User: A phenylalanine at the end of an acidic helix marks this site on the target, a HigA family addiction module antidote protein from Actinomycetes.

The target sequence is: MSNSSTTTENDRIEPIHPGEILMEDFIEGFGITQNKLAVSIGVPPRRINEIVHGKRGITADTAIRLARYFGTSEEFWMNLQSHYELRTERRALMDQVEAITPLERT

The starting nanobody is: QWQLVESGGGLVQAGGSLRLSCTASGFTVSSSLMGWYRQTAGNEREWVAFIVKKGGAVYADSVKGRFTISRDNAKNTVYLQMNSLKPEDTAVYYCAAATRESGGGWHWGQGTPVTVSS

Co-folded model of the target and the binder:
Amino acid sequence: MSNSSTTTENDRIEPIHPGEILMEDFIEGFGITQNKLAVSIGVPPRRINEIVHGKRGITADTAIRLARYFGTSEEFWMNLQSHYELRTERRALMDQVEAITPLERT
Amino acid sequence: QWQLVESGGGLVQAGGSLRLSCTASGFTVSSSLMGWYRQTAGNEREWVAFIVKKGGAVYADSVKGRFTISRDNAKNTVYLQMNSLKPEDTAVYYCAAATRESGGGWHWGQGTPVTVSS
């Protein structure tokens, strides 16, 4: 793909960590800081920083707090996390998964 | 100054399809969080789908596999293709955006009603 190699969407698209969405779409989109968010939802600033940098996943505790603050559903954040984990693991496990024979239905 | 204009709602029979459109003016959809919410009488708005700035789509479990969110950057428009519609999909559908270009916060369209008859 001549033109796609410069954009590399198909070959270099990494799963998007929920922290990238939190930072780029929400924190920046709402014009707040990581510290303001952390104080507002009652968590240590390090938790927000680690999530944003992809070092920590979004747990149910964090998802509930973010949902209240930003006006999303709690499931929004959990689905972002689940989608990221599945895409990452599916890439890593492709050959192993193909070796699994599905259970035959009766 | 900033606007979201929805269209494409209507009456459809169960099993049918509709495509909703949301055209933005005053900011760029490709540099924004764009999405759809829906609301039934007496309830809070329910999240349906987002398309994030990098193009990934995320869906509520109730619509996954039936609805598709997409973006046409040249037309500055976001779509919600709704297939295999059910009566429980009946709601007013709202386009939503969050972007630095608009000074932050949620921006909402006026809503487009969708009725799915059984």
């Amino acid at each position: 793909m001549s033109n796609s190699s410069t954009t590399t969407e198909n070959d270099r698209i990494e799963p998007i960590h929920p922290g990238e969405i939190l930072m780029e779409d929400f924190i920046e989109g709402f014009g707040i800081t990581q510290n303001k968010l952390a104080v507002s939802i009652g968590v240590p600033p390090r938790r927000i920083n680690e999530i944003v940098h992809g070092k920590r996943g979004i747990t149910a505790d964090t998802a509930i707090r973010l949902a209240r603050y930003f006006g999303t559903s709690e499931e929004f954040w959990m689905n972002l996390q689940s989608h990221y984990e599945l895409r990452t693991e599916r890439r890593a496990l492709m050959d192993q998964v193909e070796a699994i024979t599905p259970l035959e239905r009766t | 100054q900033w606007q979201l204009v929805e269209s494409g709602g209507g009456l459809v029979q169960a099993g049918g399809s509709l495509r909703l459109s949301c055209t933005a003016s005053g900011f760029t959809v490709s540099s924004s969080l764009m999405g759809w919410y829906r609301q039934t009488a007496g309830n809070e708005r329910e999240w349906v789908a987002f398309i994030v700035k990098k193009g990934g789509a995320v869906y509520a479990d109730s619509v996954k596999g039936r609805f598709t969110i997409s973006r046409d950057n040249a037309k500055n428009t976001v779509y919600l293709q709704m297939n295999s519609l059910k009566p429980e999909d009946t709601a007013v559908y709202y386009c939503a955006a969050a972007t630095r270009e608009s000074g932050g916060g949620w921006h909402w369209g006026q809503g487009t009603p969708v009725t799915v008859s059984s």

How should I judge substitutions in this binder?

Reply: Compare each variant with the reference, the best design so far, from which it is made. Every structure and binding outcome here is computed rather than measured. Numbering is sequential along each chain, not by an antibody scheme.

User: Would you expect Phe50 to Pro in CDR2 to destabilise the complex?

Reply: Yes, the complex is likely destabilised. Phe50 rests against target Phe76, whereas the proline variant cannot be placed reliably. Proline removes the aromatic ring and may also distort the backbone.

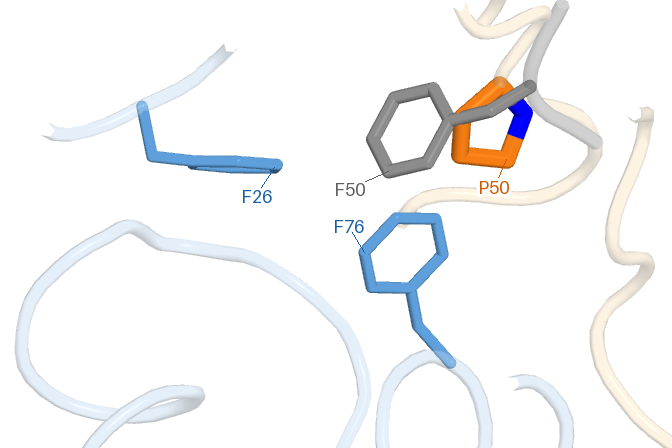
Phe50 to Pro near target Phe26 and Phe76, with the old side chain gray, the new one orange and target residues blue. Only one of the repeated predictions is pictured each time, with dashes for its possible hydrogen bonds; some don't hold up in repeat predictions, and the text doesn't count them.

User: Is the variant with Phe50 to Glu and Trp106 to Tyr a stronger or weaker binder?

Reply: Far weaker, by prediction. In the reference, CDR3's Trp106 lies against target Phe30 and hydrogen-bonds to the target's Phe70 backbone. The variant has no dependable pose. Burying a charge at position 50 could be costly, but the two effects cannot be separated.

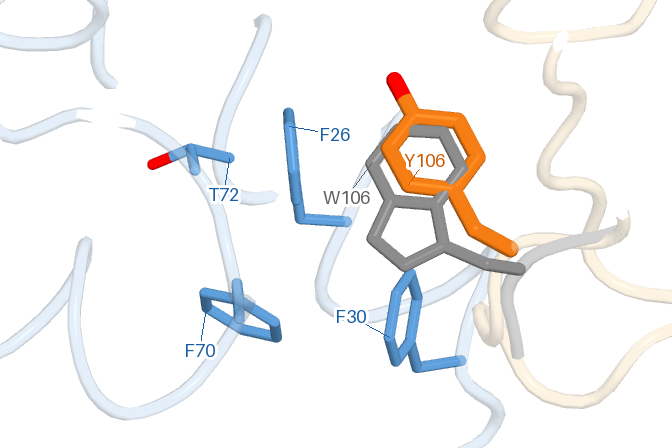
Trp106 to Tyr, overlaid on the reference pose, near target Phe30 and Phe70.

User: Would Trp106 to Arg loosen the binder's hold?

Reply: No, the predicted hold is about unchanged, and the reference stays. Although the pose shifts, arginine keeps both interactions with target Phe30 and Phe70. A long side chain that donates a hydrogen bond seems sufficient here.

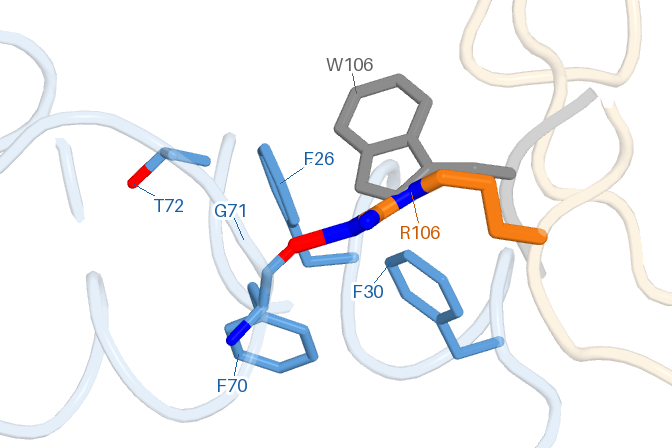
Trp106 to Arg near target Phe30, Phe70 and Gly71.

User: Does Gly104 to Tyr in CDR3 leave binding intact?

Reply: No, it impairs predicted binding. Gly104 only grazes target Gly29 and Phe30, and with tyrosine the binder's placement becomes uncertain. The ring may fit poorly or alter the loop's shape.

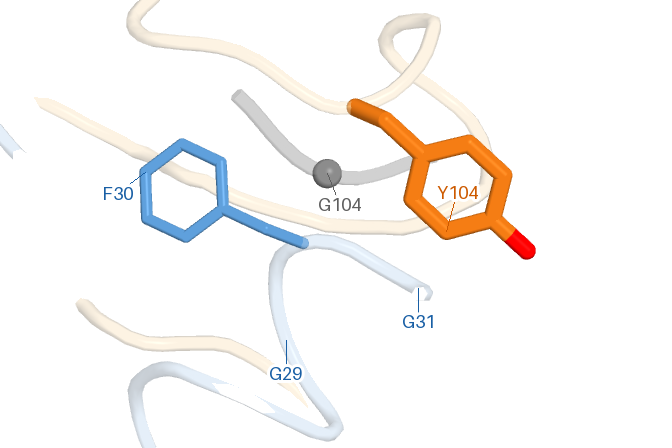
Gly104 to Tyr near target Gly29, Phe30 and Gly31.

User: Is binding better with Phe50 to Trp, Gly104 to Tyr and Gly105 to Trp?

Reply: No, it is predicted to be far worse. Both glycines skim target Gly29 and Phe30, and no reliable pose emerges with the three larger residues. Crowding is plausible, though only Tyr104 is shown to be unfavorable alone.

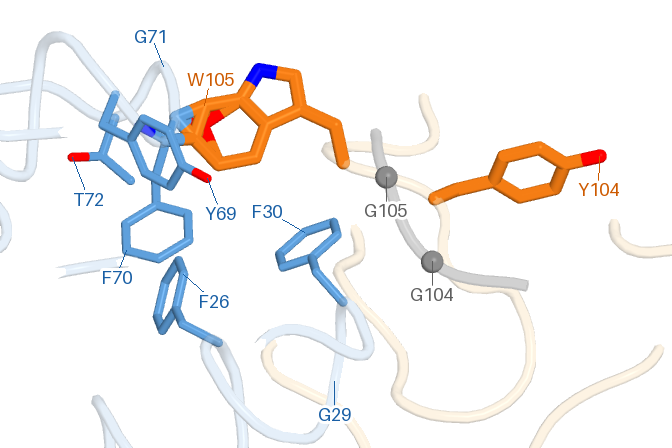
Gly104 to Tyr and Gly105 to Trp near target Gly29, Phe30 and Phe70.

User: Would Lys54 to Tyr with Trp106 to Ser destabilise the complex?

Reply: Yes, it likely would. CDR2's Lys54 forms a salt bridge with target Glu20, which tyrosine cannot make, and serine is probably too short to replace Trp106. With the new pose unresolved, either could be responsible.

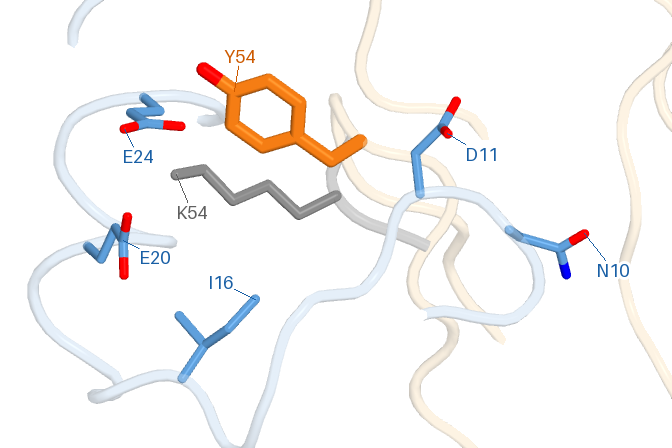
Lys54 to Tyr near target Ile16, Glu20 and Glu24.

User: Do Lys54 to Arg, Ala98 to Lys and Thr99 to Leu make a stronger or weaker binder?

Reply: A weaker one, as modelled. In the reference's CDR3, Ala98 sits against target Phe30 and Thr99 brushes target Gly29. The new contacts are uncertain. Arginine preserves the charge at 54, so lysine beside the phenylalanine is a reasonable but unproven suspect.

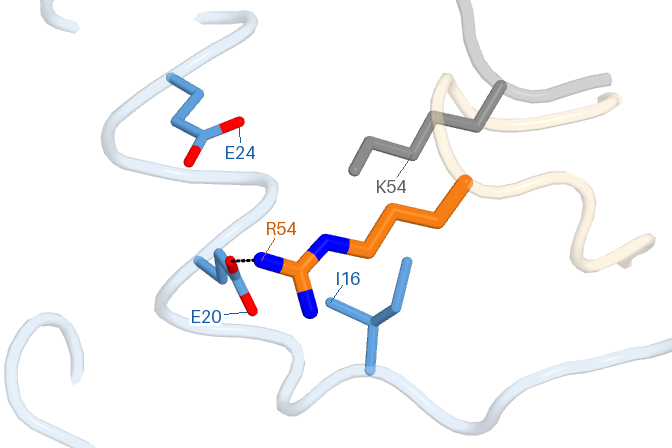
Lys54 to Arg near target Glu20 and Glu24.

User: Would Gly56 to Ser with Arg100 to Lys loosen the hold?

Reply: No, the predicted hold tightens, and this becomes the reference. In CDR2, Ser56 reaches target Ile16, where glycine has no steady contact. In CDR3, Lys100 only grazes target Glu28 and Gly29, whereas arginine leans on Glu28. The serine contact may help, but neither substitution is isolated.

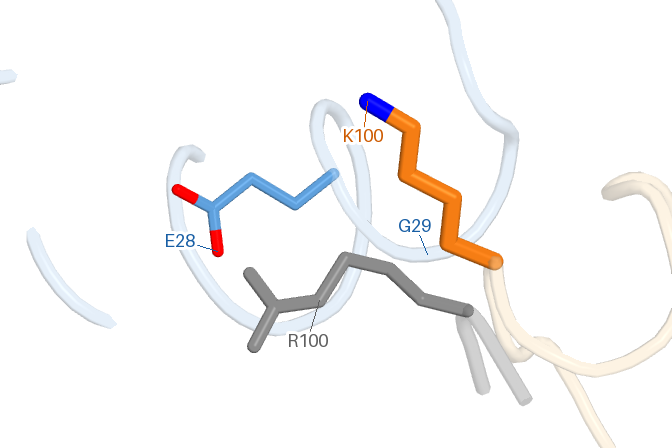
Arg100 to Lys near target Glu28 and Gly29.

User: Do Ser56 to Gly, Val58 to Tyr and Ser102 to Gly leave binding intact?

Reply: Yes, and predicted binding improves greatly, so all three carry forward. In CDR2, Val58 contacts target Phe76, while tyrosine spans both Phe76 and Leu80. Position 56 gives up target Ile16, and position 102 in CDR3 has no steady contact either way. Fuller coverage of the hydrophobic patch is a plausible cause, though the glycines may contribute.

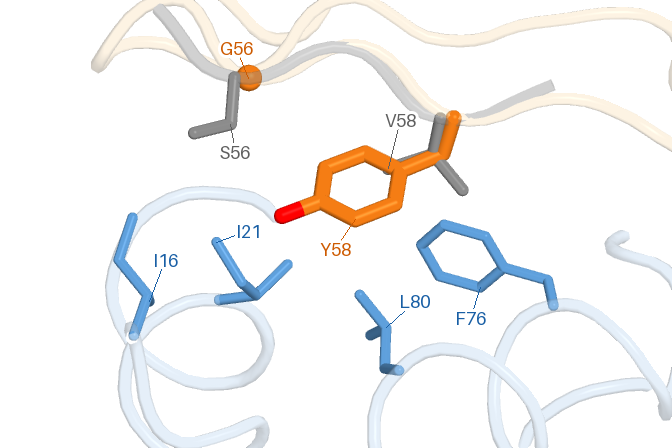
Val58 to Tyr and Ser56 to Gly near target Ile16, Phe76 and Leu80.

User: Is binding better with Leu33 to Arg, Val52 to Asn and Gly104 to Phe?

Reply: No, the prediction is far worse. CDR1's Leu33 nestles against target Asp25 and Phe26, and CDR2's Val52 against target Ile21 and Asp25. The variant cannot be placed with confidence. Polar replacements may spoil this packing, and another ring at 104 may add strain.

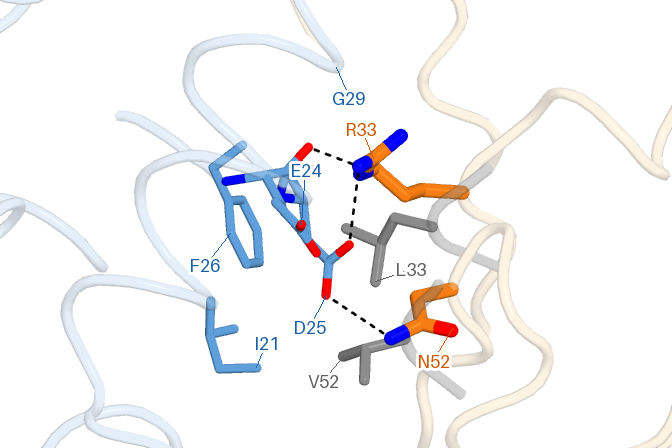
Leu33 to Arg and Val52 to Asn near target Ile21, Asp25 and Phe26.

User: Would you expect Lys100 to Arg to destabilise the complex?

Reply: No, it is likely stabilised, giving a new reference. Lysine only skims the target from Glu28 to Gly31. Arginine hydrogen-bonds to the target's Glu28 backbone and lies against its Phe30 and Gly31, suggesting that the flat guanidinium group suits this helix end.

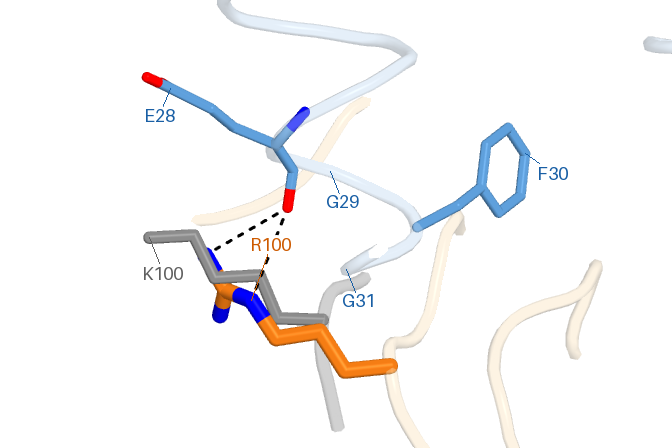
Lys100 to Arg near target Glu28, Phe30 and Gly31.

User: Is the variant with Lys54 to Asn, Thr99 to Leu and Gly104 to Gln stronger or weaker?

Reply: Neither, it is predicted to be about on par, so the reference stays. Asn54 gives up salt bridges to target Glu20 and Glu24, Leu99 remains peripheral, and Gln104 has no steady contact. Binder Asp61 also loses its hydrogen bond to target Asn79. New contacts from Ala98 and the Arg100 backbone to target Gly29 may compensate.

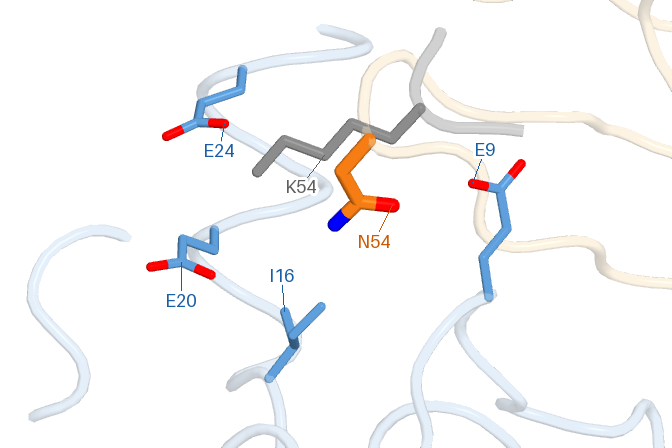
Lys54 to Asn near target Ile16, Glu20 and Glu24.

User: Would Tyr58 to Ile, Ala98 to Phe and Thr99 to Ser loosen the hold?

Reply: Yes, the modelled hold loosens greatly. No trustworthy pose shows why, but isoleucine may cover target Phe76 and Leu80 less well, and a ring at 98 may collide with target Phe30.

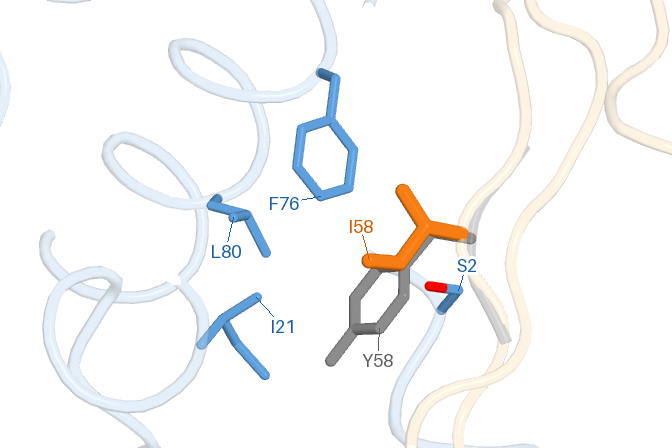
Tyr58 to Ile, overlaid on the reference pose, near target Phe76 and Leu80.

User: Do Gly56 to Gln, Arg100 to Glu and Gly105 to Ile leave binding intact?

Reply: Yes, predicted binding is essentially untouched, and the reference stays. Gln56 reaches target Ile16, while position 105 still just brushes target Phe30. Glu100 trades arginine's interactions for packing against target Glu28 and Gly29. New backbone hydrogen bonds, from binder positions 99 and 100 to target Gly29 and from 104 to target Phe30, may offset the loss.

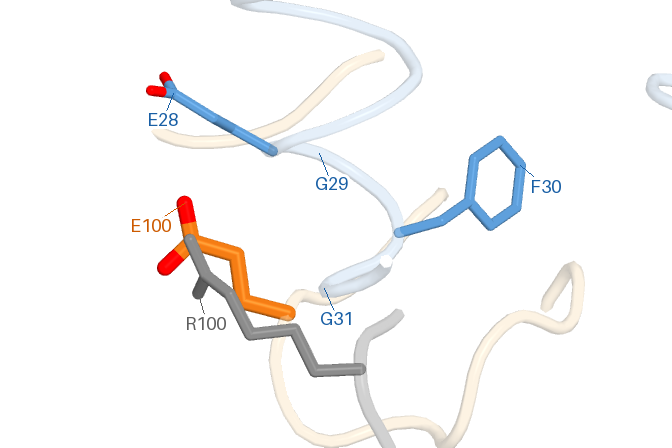
Arg100 to Glu near target Glu28, Gly29 and Phe30.

User: Is binding better with Arg100 to Lys and Trp106 to Met?

Reply: No, it is expected to be worse. The pose shifts, and Lys100 forms a salt bridge with target Glu28 instead of bonding to its backbone. Met106 still meets target Phe30 but loses the bond to target Phe70. Those missing hydrogen bonds may outweigh the gains.

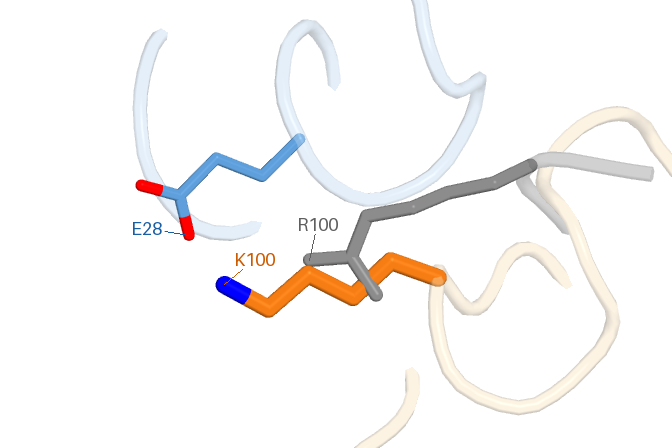
Arg100 to Lys near target Glu28, with the reference binder overlaid on the new pose.

User: Would Ala57 to Gln, Tyr59 to Leu and Ala98 to Lys destabilise the complex?

Reply: Yes, likely by a large margin. Gln57 and Leu59 in CDR2 make only glancing contacts. Lys98 presses against target Gly29 as well as Phe30, while binder Arg100 loses its packing against target Phe30 and Gly31. Binder Asp61 also approaches target Glu75. Crowding and charge repulsion may both contribute.

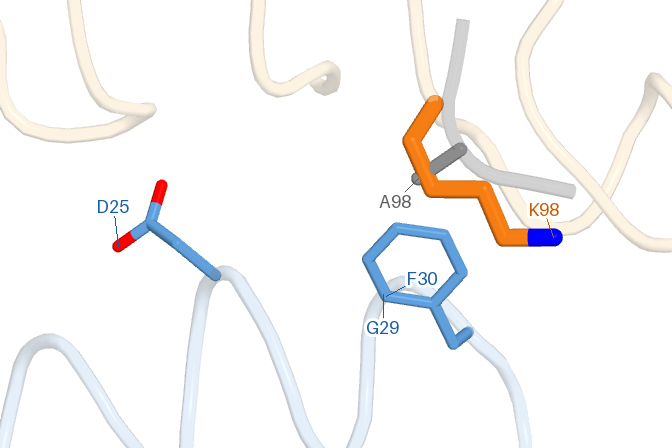
Ala98 to Lys near target Asp25, Gly29 and Phe30.

User: Is the Ala57 to Ile variant stronger or weaker than the reference?

Reply: Weaker, by prediction. Alanine lightly touches target Asn3, and isoleucine has no steady contact. So small a difference does not explain the result.

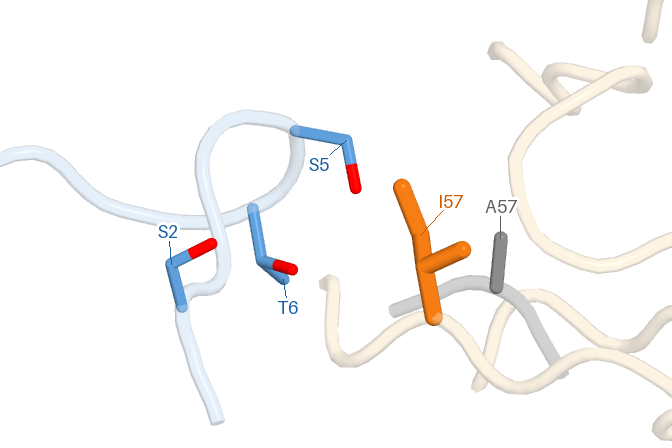
Ala57 to Ile near target Ser2, Ser5 and Thr6.

User: Would Val52 to Thr, Tyr58 to Phe and Trp106 to Phe loosen the hold?

Reply: Yes, the predicted hold loosens greatly. All three keep their packing partners, but Phe106 cannot donate the hydrogen bond to target Phe70. Bonds from binder Asp61 to target Asn79 and binder Arg100 to target Glu28 also disappear. Packing alone appears insufficient, though no single substitution can be blamed.

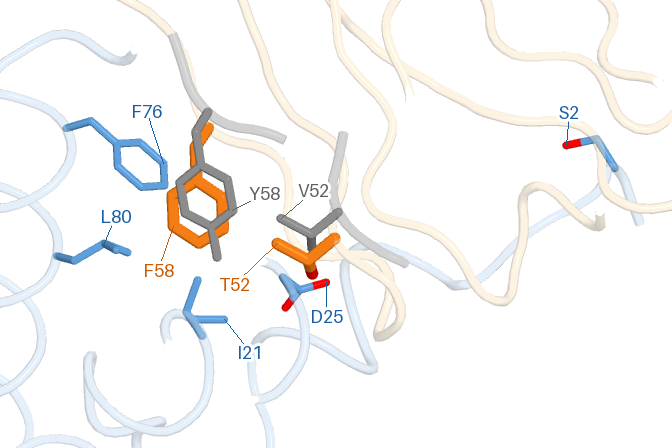
Tyr58 to Phe and Val52 to Thr near target Ile21, Asp25, Phe76 and Leu80.

User: Do Leu33 to Arg and Arg100 to Tyr leave binding intact?

Reply: No, they severely impair predicted binding. The new pose is uncertain, but arginine at 33 may bury a charge against target Phe26, and tyrosine may not reproduce Arg100's fit at the helix end.

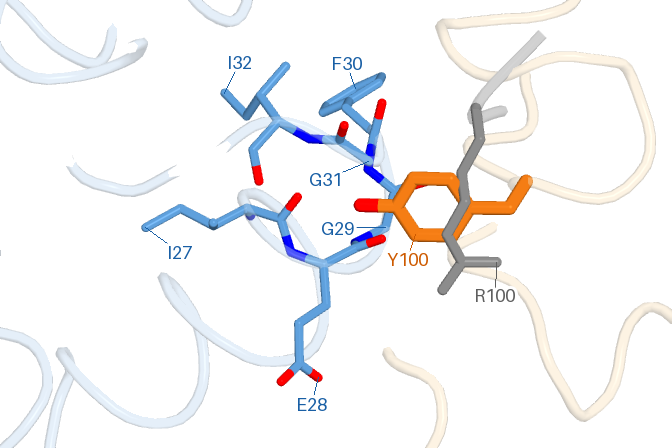
Arg100 to Tyr, overlaid on the reference pose, near target Glu28, Phe30 and Gly31.

User: Which design is best overall?

Reply: It is the reference obtained with Lys100 to Arg, predicted to bind far better than the start. Its only net changes are Val58 to Tyr and Ser102 to Gly.

Its sequence is: QWQLVESGGGLVQAGGSLRLSCTASGFTVSSSLMGWYRQTAGNEREWVAFIVKKGGAYYADSVKGRFTISRDNAKNTVYLQMNSLKPEDTAVYYCAAATREGGGGWHWGQGTPVTVSS

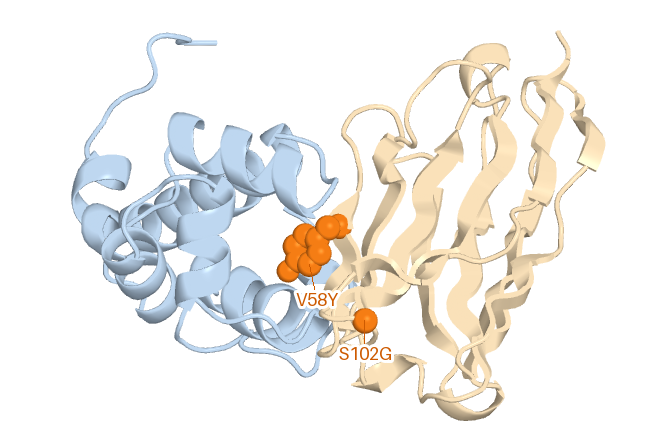
The final complex, with the target pale blue, the binder pale orange and side chains that differ from the start as orange spheres.

User: What does this target want from a binder?

Reply: The predictions favor aromatic cover around target Phe76 from binder Trp47, Phe50 and Tyr58, the last also reaching target Leu80. They favor nonpolar Leu33 and Val52 against the target's Ile21, Asp25 and Phe26. Binder Lys53 and Lys54 engage that acidic helix, though Lys54's salt bridges appear replaceable.

Around target Phe30, they favor a small Ala98, arginine over lysine at 100, and a long hydrogen-bond donor at 106, tryptophan or arginine, that reaches the target's Phe70 backbone. Glutamate at 100 is tolerated in a variant that gains backbone bonds.

They disfavor binder Pro50, Ile57 and Tyr104 individually. On the less certain evidence of combined substitutions, they also argue against arginine at 33, bulk at 98 and giving up the hydrogen bond at 106.